The target is a HIT (histidine triad) domain-containing protein from Planctomycetota. Its site combines a histidine-bearing sheet with flanking helices and loops, and the starting design, a 90-residue minibinder, meets it with two helices. All structures and binding outcomes here are computed, and none has been measured.

Target sequence: MAEADCPLCQAIAAGYAADTLVWEFPHSLAILGPWQYYHGYCVLISKTHARELNRLPAKVRRDYLEEMSVLADAVESAFAPRKLNIESLGNVVPHLHWHLFPRYETDADHLKAVWLALDAAERDPARKTALQTGLTPREVTIARLQAALRERIGS

Starting binder: NKIEELKKIIKFLKKIIKILTGVVRKLRREAAKIIKEAKKSDDGEKKEEMKEEVKEIKMQIAVTYIIMSILDKALVKVQIELEEEEKKEQ

A model of the two together, with the target as the first chain:
């Protein structure tokens, strides 16, 4: 898929408004994901158009992985999840991105893959809405992530 | 130029979201076919294998919806930006 035809490349070029943008790293863009029942769920999108980590130039790859680790640390610091599920997929849009799903023991399904809960919710509109919205407004979650990131990266 | 570039981005993002909607519909049809075949089977091992195949397809549907949502957020941002640029020409 050429860069001009890549929807994630176009999304990075377009940018995100304050209700979605978490942080712009040198090699990636961190945004707040659409399923905030998983409090602090983020998507980290590579600014480099590449299908695979091993295809990145070595310095870019190291910096991109470090940026993912810094974001993960911020999520952990801000929300204290039991576990982070960090997933690199890309079967549908093969442009490097990470899903960072925080998992909490208050979620009865925290031992199962997130995708199972999302599938089950398709048959239950009230549950689907609860998973999408979560309990905390997006702006509050973004502000907490930004504060944690400022502490890690420096002011 | 700026306005035309923003219009091109909007058109492209809308096109991709529409294509992904079609991908979801295709995946739903594939899952429905497997579910129907599983109901006809009286082999417990085969039924369980079919249930796992359906779970995999449904995971792909969920991932596709997330990508569509991410693209929609960027689309809304560009639409607002276009509106602001058009006001500058008023």

## Mutant 1: Q60E and K73E

Predicted engagement of the target drops sharply with Q60E and K73E, and no reliable pose emerges. Both sit in binder helix 2, where Q60 grazes target N91 and V92, and K73 forms a salt bridge with target D19. Reversing that charge could hurt, but the two replacements can't be separated.

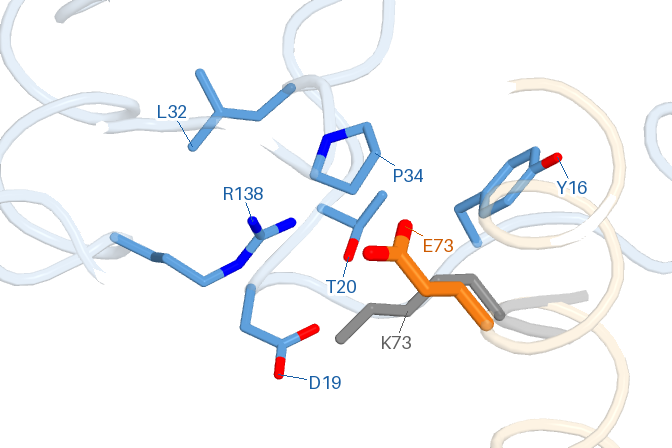
K73E near target Y16, D19 and R138, with the old side chain gray, the new one orange and target residues blue. The close-ups each come from a single predicted structure, whose polar contacts are dashed; the text goes by what most predictions agree on, which may be fewer bonds.

## Mutant 2: F12I and L71Y

Built into the starting design, F12I and L71Y greatly loosen predicted binding. F12 in helix 1 covers target D5, C6, P7 and Q10, while L71 in helix 2 also touches P7. Both replacements reshape the same patch, but the model is too uncertain to show how.

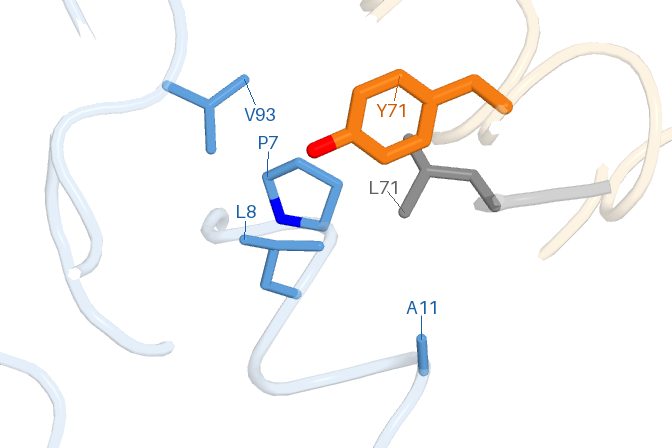
L71Y near target P7, L8 and A11.

## Mutant 3: L20N and A62S

Let's take L20N with A62S: they badly hurt predicted binding. L20 in helix 1 brushes target V92, and A62 in helix 2 rests against target L118. Polar groups may suit these greasy neighbors poorly, though there is no trustworthy pose to check.

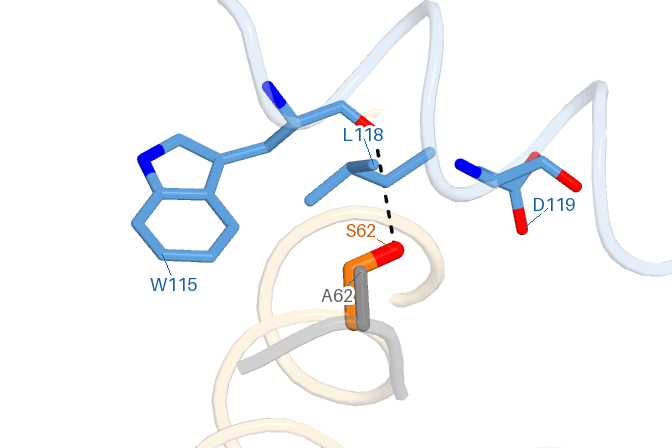
A62S near target W115, L118 and D119.

## Mutant 4: L13H and R28M

For L13H with R28M, both in helix 1, the computed verdict is a much weaker binder. L13 only skims target P7 and Q10, while R28 has a salt bridge to target E122 that methionine cannot make. The mutant's placement is unresolved.

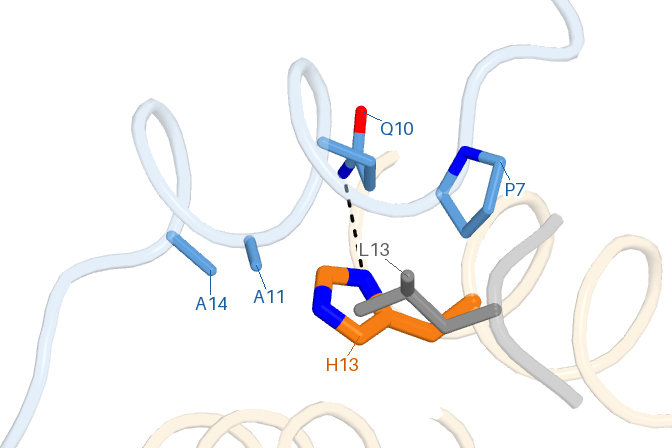
L13H near target P7, Q10 and A14.

## Mutant 5: L20A and R28L

Modelled engagement falls steeply with L20A and R28L, again without a dependable pose. Alanine shortens a side chain that hardly reaches the target, and leucine removes the charge facing target E122. Losing R28 is a shared suspect with the previous mutant, but neither isolates it.

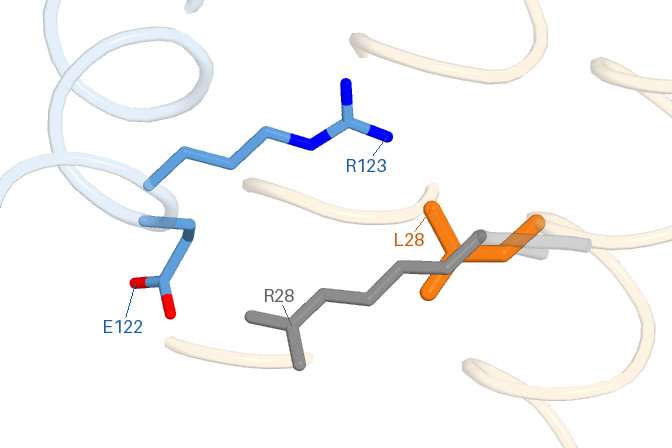
R28L near target E122 and R123.

## Mutant 6: F12N

Introduced alone, F12N tightens predicted binding. The ring's broad packing gives way to a hydrogen bond with target Q10, while binder I9 settles against target A13 and A14, and binder L13 against Q10. A small amide may let helix 1 seat better. This becomes the current lead.

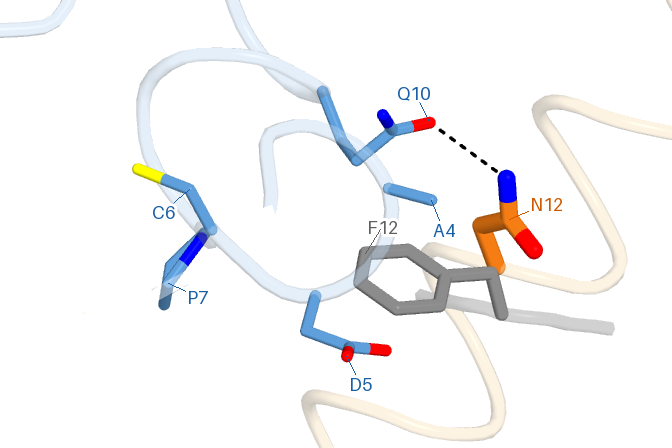
F12N near target D5, P7 and Q10.

## Mutant 7: N12Q and I67V

Consider N12Q with I67V: they do heavy damage to predicted binding. The longer glutamine trades the hydrogen bond to target Q10 for bonds to target D5 and the A4 backbone. In helix 2, valine still touches target V93, as isoleucine does. These modest shifts don't explain so large a drop.

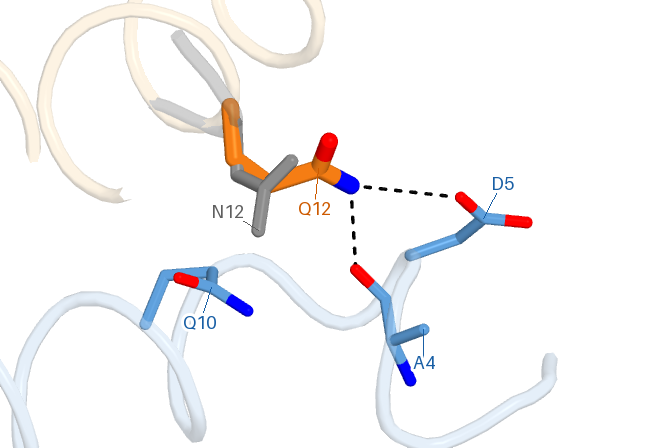
N12Q near target A4, D5 and Q10.

## Mutant 8: A62Y and K73E

The prediction for A62Y with K73E is a severely impaired binder. Where alanine touches only target W115, tyrosine also reaches L118, D119 and E122, hydrogen bonding to D119. E73 gives up target Y16 and D19 for a salt bridge with target R138. New contacts evidently don't guarantee a gain.

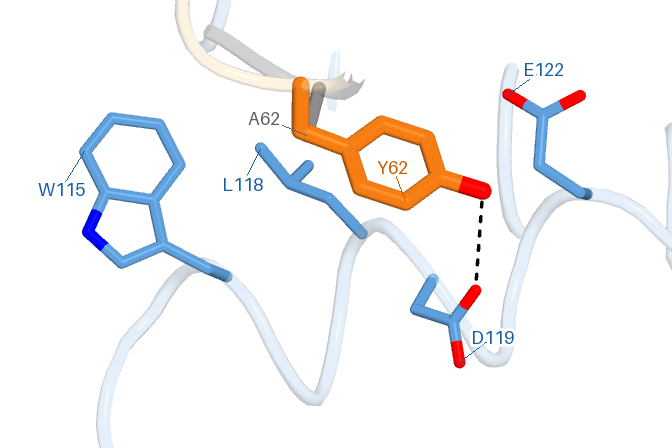
A62Y near target W115, L118, D119 and E122.

## Mutant 9: S69Y and K77N

Predicted engagement rises strongly with S69Y and K77N, both in helix 2. Serine touches only target P34, whereas tyrosine covers G33 too and hydrogen bonds to target R138. N77 keeps lysine's hydrogen bond to the target A14 backbone and adds one to G15, a natural job for a short amide beside a loop. Either could drive the gain, and both join the current lead.

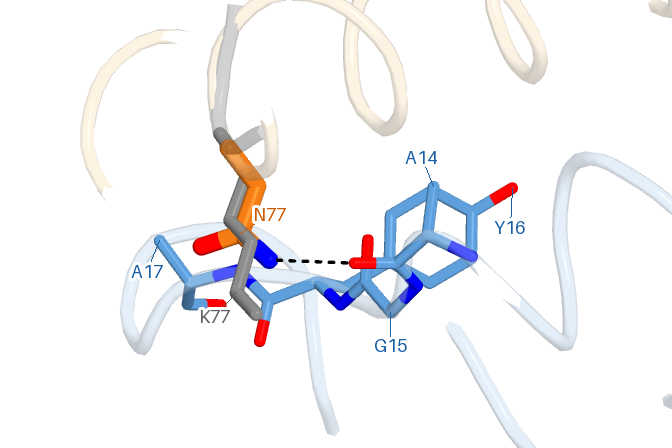
K77N near target A14, G15, Y16 and A17.

## Mutant 10: T64N and K73E

Added to the current lead, T64N and K73E markedly weaken modelled binding. N64 in helix 2 presses on target V92, which threonine only grazes. E73 faces target D19 with like charge instead of a salt bridge, and binder Y69 loses its bond to target R138. Every mutant carrying K73E fares badly, which implicates it, although it never appears alone.

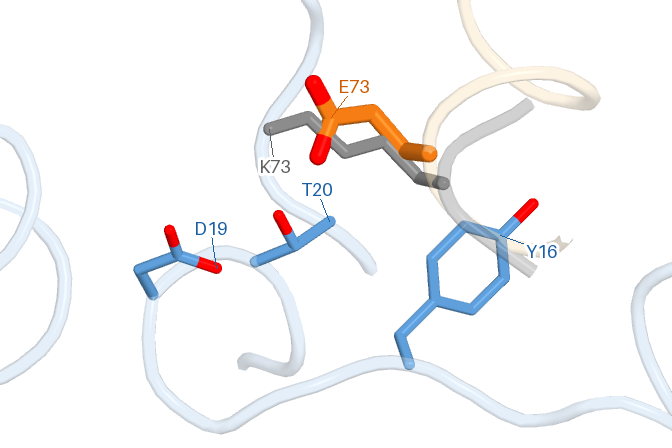
K73E near target Y16, D19 and T20.

## Mutant 11: V63D and I70L

Now for V63D with I70L: this helix 2 pair helps predicted binding. Valine packs against target W115, while aspartate hydrogen bonds to target H97, H99 and the G90 backbone. Those partners plausibly offset the cost of tucking a carboxylate into the site. L70 keeps target I31 and the backbone bond to Y16, exchanging V43 for I45. Binder K73 loses its salt bridge, so that link looks dispensable. Both replacements enter the current lead, with the credit undivided.

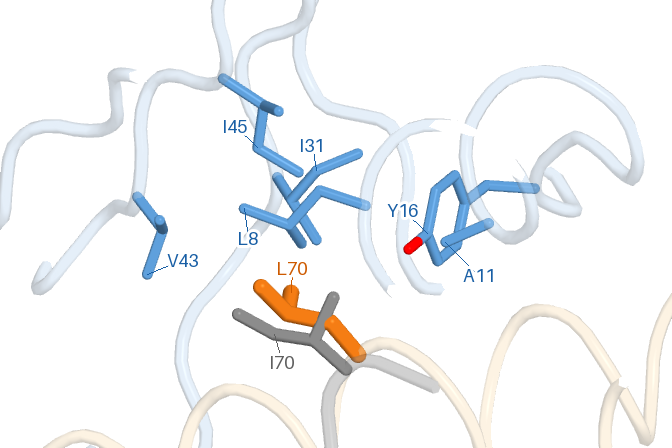
I70L near target Y16, I31, V43 and I45.

## Mutant 12: L71Y

For L71Y by itself, the computed verdict is a weaker binder. Tyrosine retains leucine's contact with target P7, adds Q10 and A11, and hydrogen bonds to Q10. The contacts don't account for the loss, though the ring may be too bulky here.

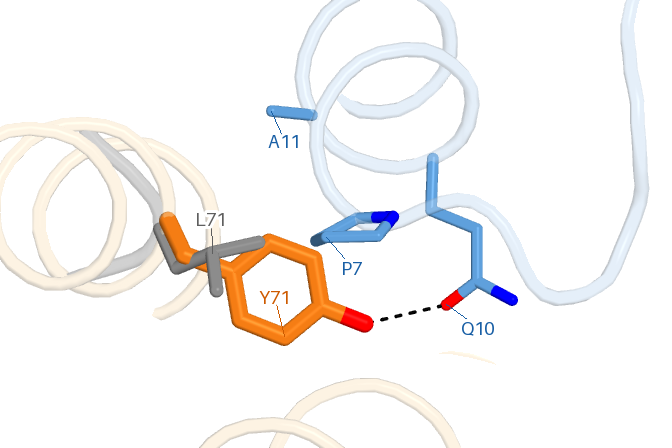
L71Y near target P7, Q10 and A11.

## Mutant 13: Y69F

Predicted engagement holds about steady with Y69F. Removing the hydroxyl loses hydrogen bonds to target R138 and the L32 backbone, while the ring stays on G33 and P34. That suggests those bonds contribute little overall. The current lead keeps tyrosine.

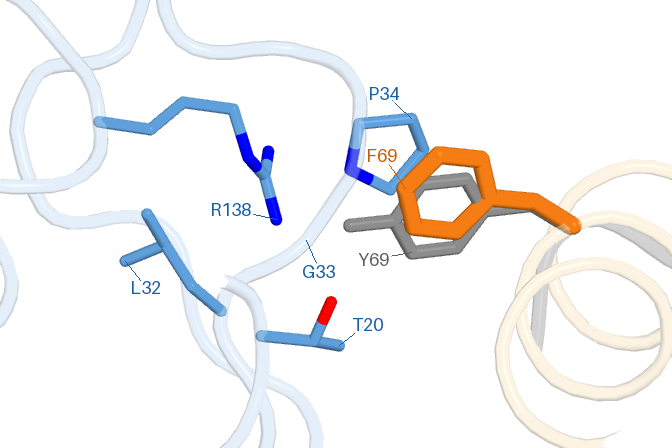
Y69F near target L32, G33, P34 and R138.

## Mutant 14: K55D and A62Y

Placed in the current lead, K55D and A62Y roughly preserve predicted binding. D55 in helix 2 largely lets go of target L116. Y62 extends beyond target W115 to W35, L118 and D119, and hydrogen bonds to E122. Tyrosine seems tolerable here, though a gain and a loss could be cancelling. Neither is carried forward.

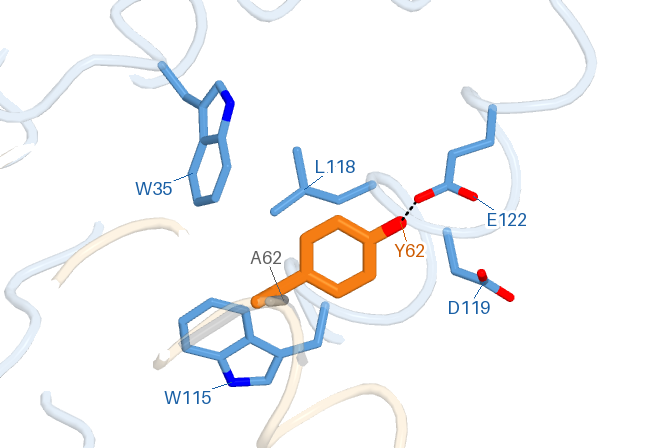
A62Y near target W35, W115, L118 and E122.

## Mutant 15: L70H and N77L

Let's look at L70H with N77L: they hurt predicted binding. H70 still touches target I31 but loses I45 and the backbone bond to Y16. L77 loses the hydrogen bonds to target A14 and G15. A polar ring in a greasy spot and a greasy side chain beside backbone polar groups are both plausible causes.

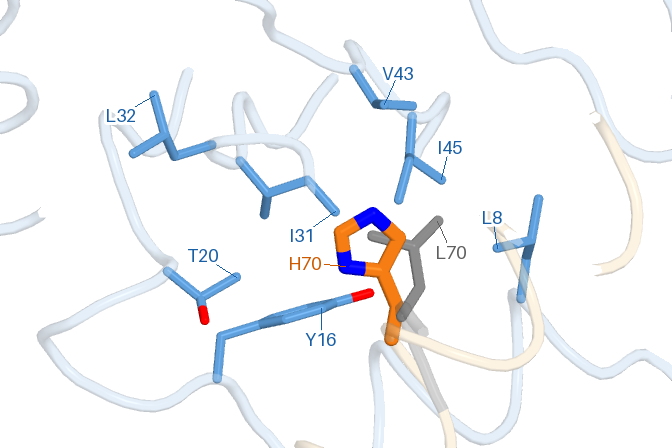
L70H near target Y16, I31 and I45.

## What the predictions favor

The best design is mutant 11, which carries F12N, V63D, S69Y, I70L and K77N and is predicted to bind far better than the start.

Final binder: NKIEELKKIIKNLKKIIKILTGVVRKLRREAAKIIKEAKKSDDGEKKEEMKEEVKEIKMQIADTYIIMYLLDKALVNVQIELEEEEKKEQ

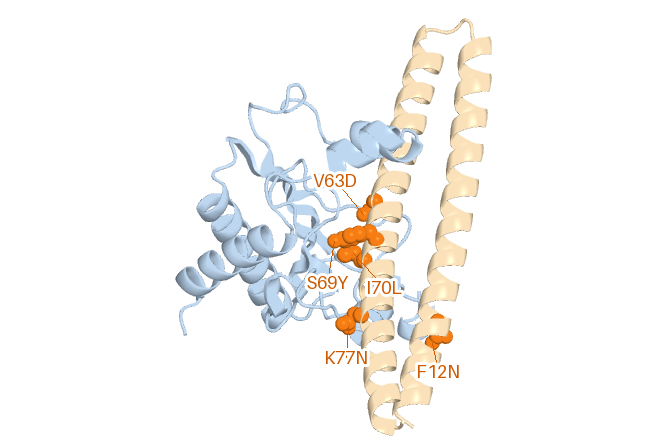
The final complex, with the target pale blue, the binder pale orange and side chains that differ from the start as orange spheres.

Binder helix 2 carries most of the modelled interface. The predictions favor aspartate at 63 facing target H97 and H99, an aromatic ring at 69 over target G33 and P34, an aliphatic side chain at 70 against target I31, and asparagine at 77 along the target A14 and G15 backbone. These arrived in pairs, so their individual worth is uncertain. Around them, binder M59, I66 and I67 supply hydrophobic packing in every lead. In helix 1, asparagine beats phenylalanine at 12.

The clearest thing to avoid is tyrosine at binder position 71. On paired evidence only, the predictions also argue against glutamate at 73, removing R28, and putting histidine at 70 alongside leucine at 77.